# A nanobody against a Mycobacteriaceae ribonuclease

The surface this nanobody covers is a proline-rich loop, with a neighboring helix and a second loop, on a ribonuclease from Mycobacteriaceae. Every structure and effect described here is computed, and none is confirmed by experiment.

Target sequence: MRMLMATALMCGLIVGCTPAGECSLAKLPPEVAATVDLIEAGGPFPHPRNDGTTFGNYEGRLPAHERGYYREYTVPTPGLRHRGTRRIVAGGDPPDFYYTDDHYESFCQIGIA

Starting binder: EVQLVESGGGLVQPGGSLRLSCAASGSIDYILVMAWYRQAPGKGRELVAGIDSDGYTFYADSVKGRFTISRDNAKNTLYLQMNSLRPEDTAVYYCAFLFIDISRPKLKVYWGQGTLVTVSS

In silico complex, binder last:
């Protein structure tokens, strides 16, 4: 009988959290779930100049795909009028969602809550 | 609670004009975006035009140059001036307001019940 070892990822000292991991929507800021809902509904988005535009993935931090596959969206930070550093990148149909809180320096893939 | 009421829809001939209005009850400072969407029979709902809290306007390509969005912040009222109307503009038009409550960070979208625009000869 094989025991599955659960590996706990420690995020306390590293910006961008999990290098290959998923993040649980239930443990992310509530604005993340709200932004996913807006993406699925087609808007309206809080920063329409930037939200829904192509994300190039030029630094290869996400799985490689052709140009135009990824779109970026602002996740609002309470108390800020500007975009801040929180984003969702969405790609595919149905989309995979990737969360960053460090302005695209690292991502985690949002799992279904 | 916020309620949105659209008005100004109707029947118009191709090339004609209509002005839509959307009035919100409940003036709040946290409106991020006000937008018009439309849904033609058998199709999904699509963005028409919007305006953000800084006054930046954005339009679907199909309406650029023909439609103008504007707002009156004192009345929390959104307008859509629709000129050079075409049969393909026939749809139910909905306004949508996106809010954020800074003290309790929840994004909320409120939708109107819609106003019908028919463009037919």

Numbering runs sequentially along each chain, without an antibody scheme. All substitutions are in the binder, and each design is built on and compared with the incumbent, the best design so far.

## Design 1: V33→A and L107→I

V33 in CDR1 rests on target P44, P46 and P48, and L107 in CDR3 on target A34 and P76. The modeled pair appears to impair binding severely. No reliable complex emerges. Alanine may leave a gap against the prolines, but either substitution could be responsible.

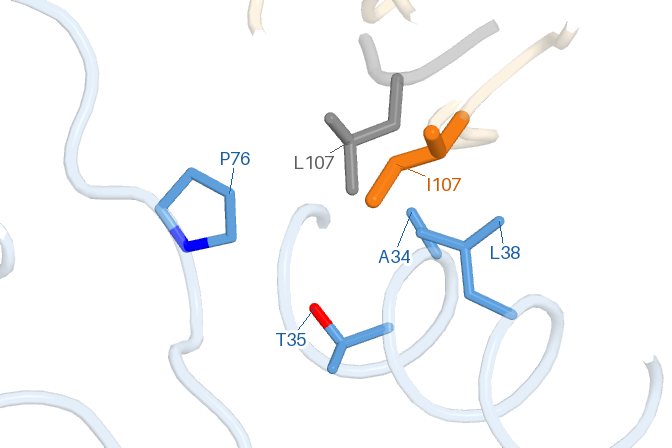
L107→I near target A34, T35, L38 and P76, with the old side chain gray, the new one orange and target residues blue. Each close-up shows one of several predicted models, with close polar atoms joined by dashes; the text follows the consensus of the predictions, so the two can differ.

## Design 2: A35→F and I102→S

A35 in CDR1 grazes target P44, while I102 in CDR3 has no stable partner. Once both are replaced, the binder is predicted to grip far more loosely than the incumbent. Its placement is uncertain, perhaps because phenylalanine overfills the space beside P44.

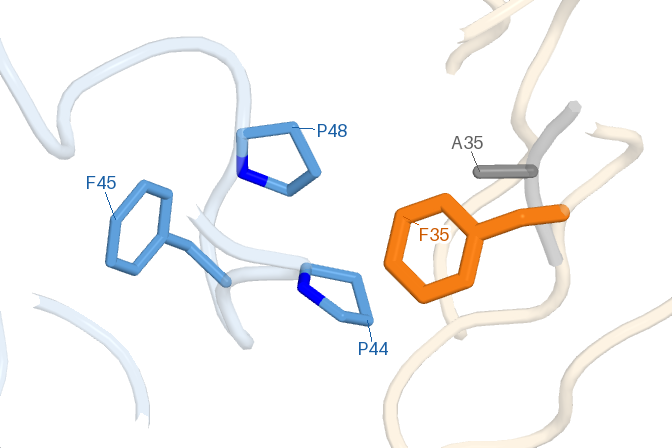
A35→F near target P44, F45 and P48.

## Design 3: Y56→W and L98→W

Y56 in CDR2 lies against target P48 and R49, and L98 in CDR3 nestles among target L38, P44, F45 and P46. Introducing two tryptophans badly compromises predicted affinity. There is no dependable binding geometry; an indole may be too large for the enclosed leucine site.

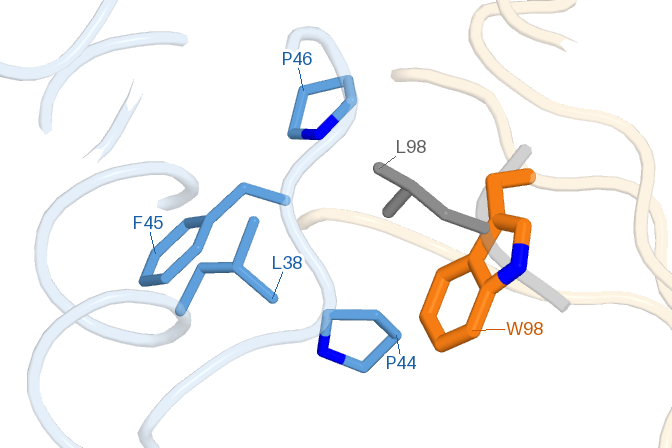
L98→W near target L38, P44, F45 and P46.

## Design 4: Y56→A and V109→G

Y56 covers target P48 and R49, and V109 in CDR3 meets target P44. The pair yields a binder predicted to grip less firmly than the incumbent. A56 makes no lasting contact and G109 only skims P44. Binder F58 picks up R49, but binder D52 and P105 lose target P48 and P78, respectively. Reduced nonpolar coverage is the likely cost.

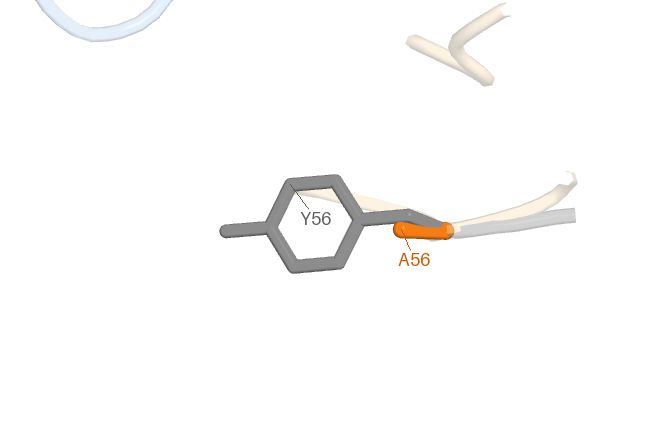
Y56→A, with the old binder laid onto the new pose and no target residue close enough to draw.

## Design 5: V33→Y and A96→G

V33 and A96 in CDR3 both touch target P44, with V33 also reaching P46 and P48. As modeled, these substitutions appear to weaken binding greatly. The complex is unresolved. Tyrosine could crowd the prolines, while glycine removes a methyl contact and may loosen the backbone.

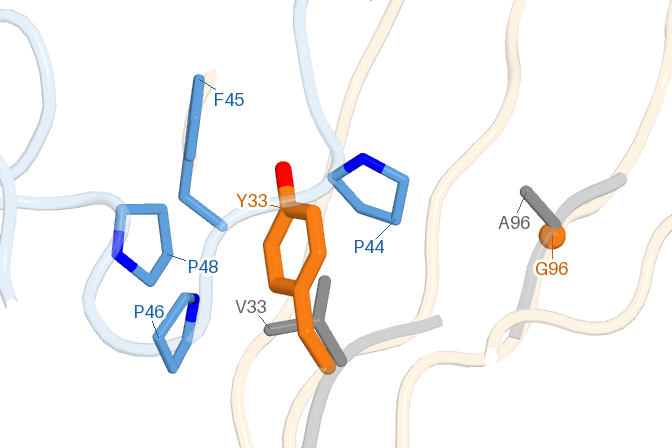
V33→Y and A96→G near target P44, F45, P46 and P48.

## Design 6: V33→A and F58→T

V33 shares target P48 with F58 in CDR2. With both shortened, the binder is expected to hold far more loosely than the incumbent. No trustworthy orientation is found. Aromatic rings stack well on proline, and threonine probably cannot replace that face.

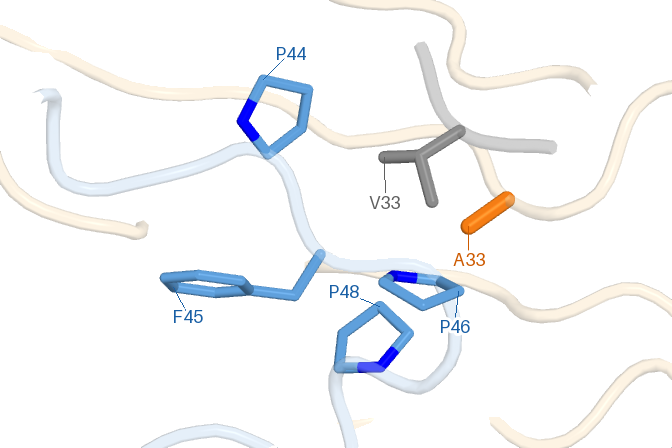
V33→A near target P44, F45, P46 and P48.

## Design 7: V33→F and L107→T

V33 sits on the target's proline-rich loop, and L107 spans target A34 and P76. These substitutions sharply reduce predicted affinity and leave the binder's position unsettled. Both smaller and larger residues at 33 now accompany losses, suggesting a close fit, though polar threonine may also suit its nonpolar site poorly.

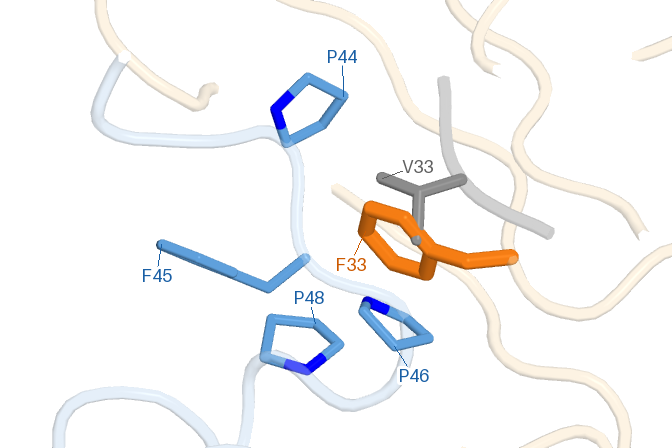
V33→F near target P44, F45, P46 and P48.

## Design 8: A35→K and V109→Y

A35 lightly brushes target P44, and V109 leans on it. The pair gives a much less firm predicted grip than the incumbent's. Without a credible complex the cause is unclear, but it may be added bulk, or a lysine charge buried without a partner.

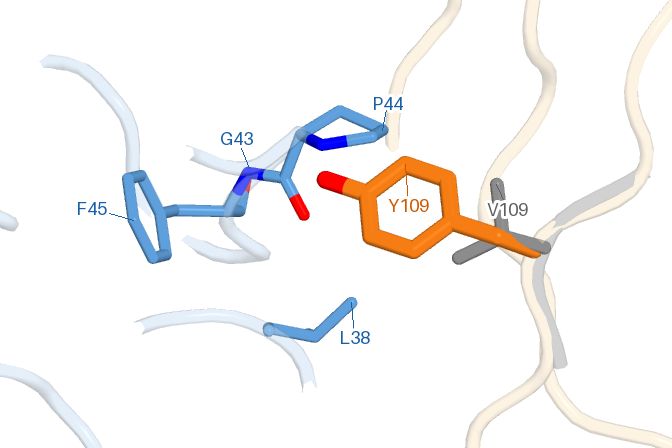
V109→Y, laid onto the earlier design's pose, near target L38, G43, P44 and F45.

## Design 9: Y56→F and L98→Y

Y56 contacts target P48 and R49, and L98 fills the hollow by target L38 and F45. The modeled changes appear to impair binding heavily, and no convincing arrangement results. Position 56 loses only a hydroxyl, so the bulkier ring at 98 is the likelier cause.

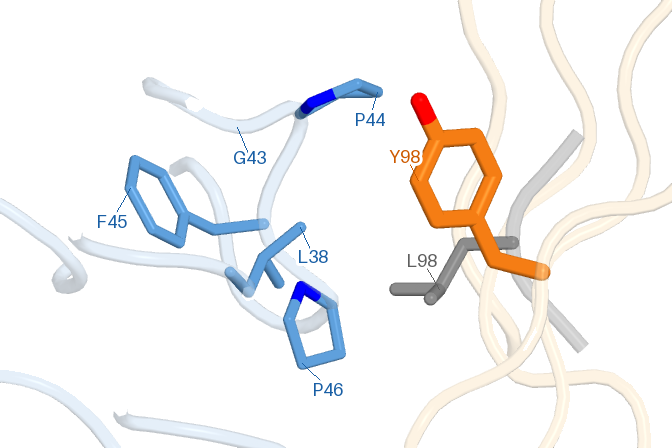
L98→Y near target L38, G43, P44, F45 and P46.

## Design 10: A35→K and L98→M

A35 sits at the edge of target P44, which L98 contacts along with L38, F45 and P46. Once both change, the predicted hold is far looser than the incumbent's, with no reliable docking. A35→K also features in design 8, so this says little about methionine itself.

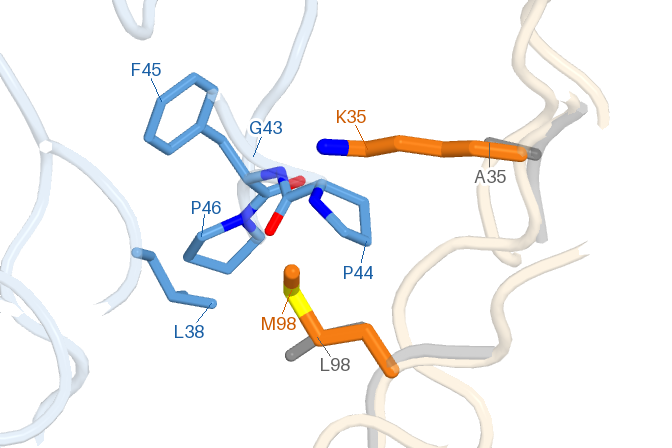
L98→M and A35→K, laid onto the earlier design's pose, near target L38, G43, P44, F45 and P46.

## Design 11: I100→M and K106→N

In CDR3, I100 just reaches target P76, and K106 has no consistent contact. Together the substitutions improve predicted affinity, and this design becomes the incumbent. M100 settles against target P76 and P78, while N106 brushes target P30 and E31. Methionine's longer, flexible chain probably reaches the proline rings better, although asparagine may contribute.

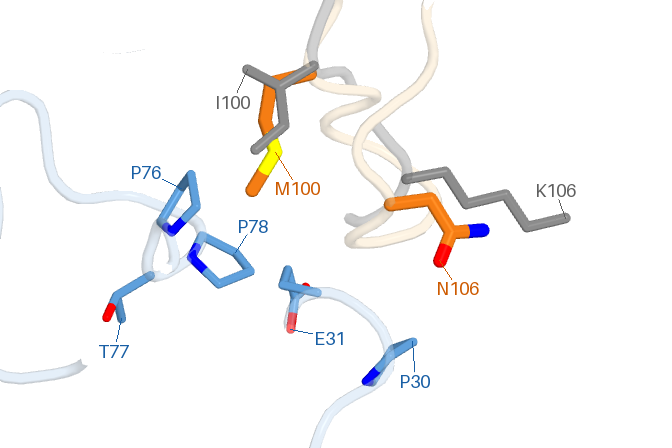
I100→M and K106→N near target P30, E31, P76, T77 and P78.

## Design 12: Y30→H and P105→R

Binder Y30 in CDR1 has no regular partner, and P105 in CDR3 touches target P78. The pair yields a firmer predicted grip, and both substitutions carry forward. H30 stays out of steady contact. R105 keeps P78, lies along target P30 and E31, and forms a salt bridge with E31. That charge pairing plausibly drives the gain, despite the like charge of target R86 nearby.

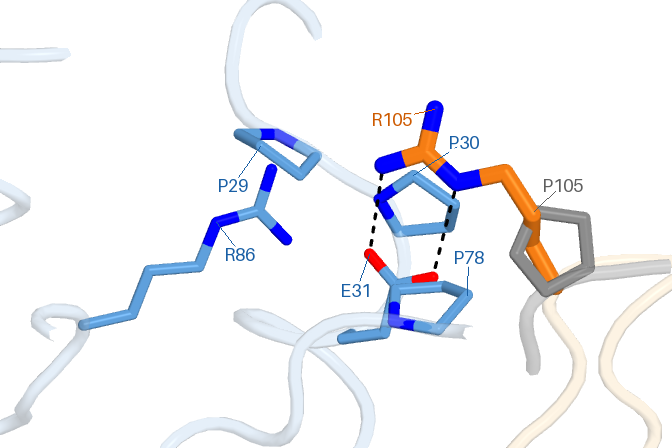
P105→R near target P29, P30, E31, P78 and R86.

## Design 13: L98→N and R105→I

L98 occupies its nonpolar hollow, and R105 pairs with target E31 while touching P30 and P78. Modeling these replacements indicates greatly impaired binding. N98 hydrogen-bonds to the target P44 backbone but loses L38, F45 and P46. I105 only grazes P30 and E31, and binder M100 leaves P78. The new hydrogen bond apparently cannot repay the lost packing and salt bridge.

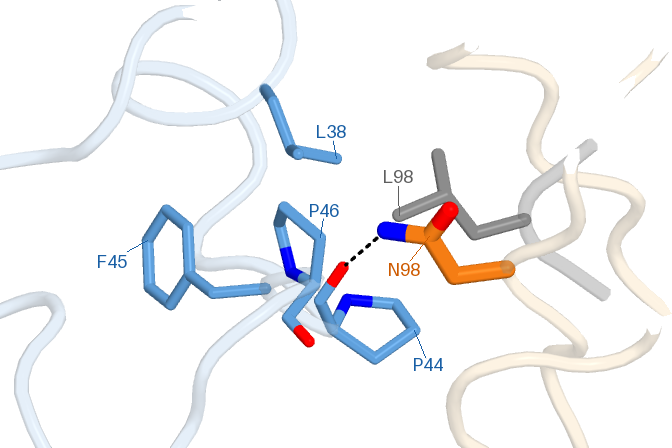
L98→N near target L38, P44, F45 and P46.

## Design 14: L32→I and L107→I

In the incumbent, L32 in CDR1 skims target P46, and L107 contacts target A34, L38 and P76. With both isoleucines, the binder is predicted to grip more tightly, and it becomes the new incumbent. I32 sits fully against P46, while I107 keeps A34 and P76. Binder M100 engages P46 and P76 but releases P78; binder V33 loses P46, and D52 loses P48.

The shifted branching may improve the fit, though such mixed contacts do not clearly explain the gain. Isoleucine's acceptability at 107 here points toward V33→A as the problem in design 1.

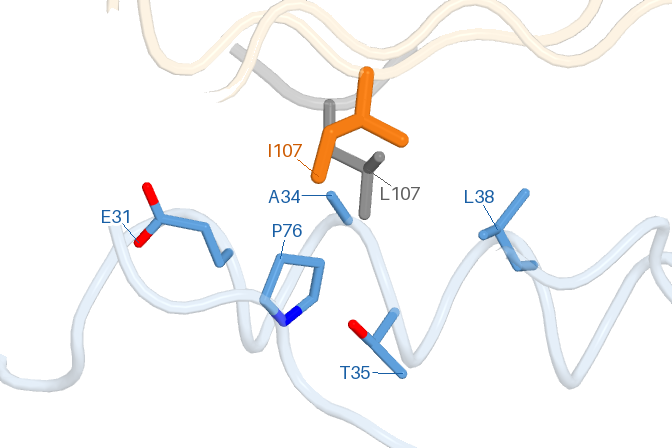
L107→I near target E31, A34, T35, L38 and P76.

## Design 15: V33→A and R105→P

V33 now rests on target P44 and P48, and R105 bridges to target E31 beside P30 and P78. These substitutions strongly compromise predicted affinity. A33 contacts P46 instead, and P105 merely brushes its neighbors. Binder D52 and S53 gain hydrogen bonds to target H47 and the R81 backbone, respectively. However, framework Y37 loses its bond to the target G42 backbone, Y56 leaves P48 and M100 leaves P46. The binder seems to shift once both anchors are removed.

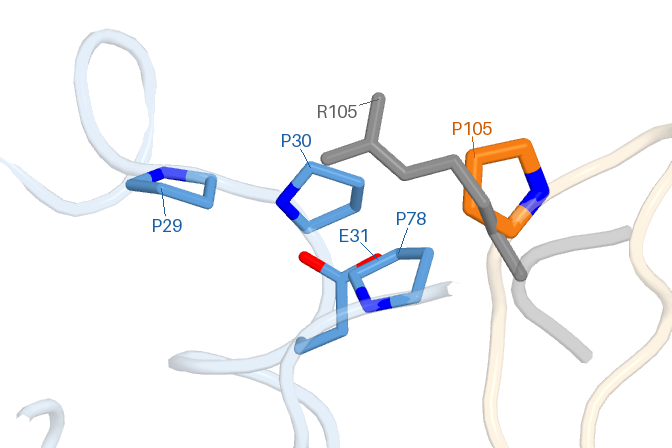
R105→P near target P29, P30, E31 and P78.

## Design 16: V33→L and L98→Y

V33 and L98 meet at target P44, with V33 also on P48 and L98 on L38, F45 and P46. The pair yields a far weaker predicted grip than the incumbent's. No believable complex forms, consistent with crowding around the proline-rich loop.

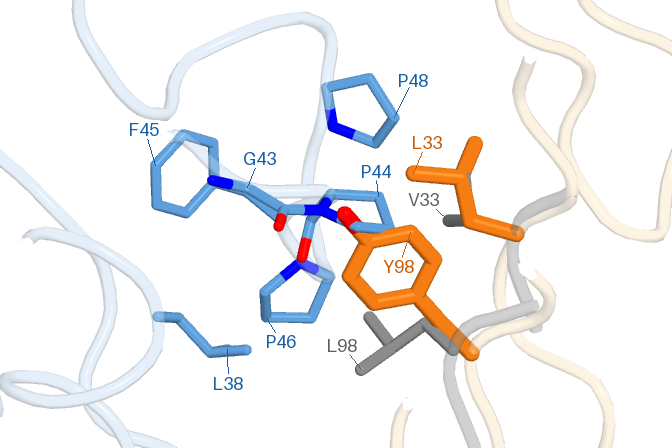
L98→Y and V33→L, laid onto the earlier design's pose, near target L38, G43, P44, F45, P46 and P48.

## The resulting binder

The best overall is design 14, carrying Y30→H, L32→I, I100→M, P105→R, K106→N and L107→I. Its interface is confidently modeled, and its predicted binding is far better than the starting binder's.

Final sequence: EVQLVESGGGLVQPGGSLRLSCAASGSIDHIIVMAWYRQAPGKGRELVAGIDSDGYTFYADSVKGRFTISRDNAKNTLYLQMNSLRPEDTAVYYCAFLFMDISRRNIKVYWGQGTLVTVSS

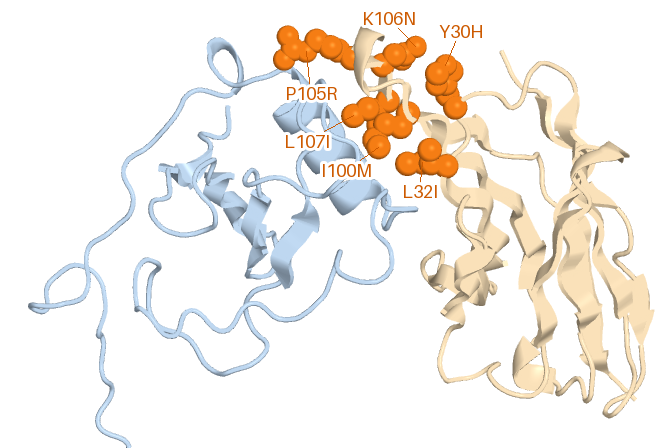
The final complex, with the target pale blue, the binder pale orange and side chains that differ from the start as orange spheres.

## What this target wants

The predictions favor a close nonpolar fit around target P44, F45, P46 and P48. That means aliphatic V33, L98 and V109, small A35 and A96, aromatic Y56 and F58, and Y37 hydrogen-bonding to the target G42 backbone.

Around this core, they favor branched I32 on target P46, flexible M100 between P46 and P76, I107 on A34 and P76, and nonpolar I102 on P78. At 105 they favor a long, positively charged side chain reaching target E31.

They disfavor resizing V33, aromatic or polar residues at 98, bulk or charge at 35, stripping the CDR2 rings, and giving up the salt bridge. Because every substitution comes paired with another, each single-position preference remains an inference.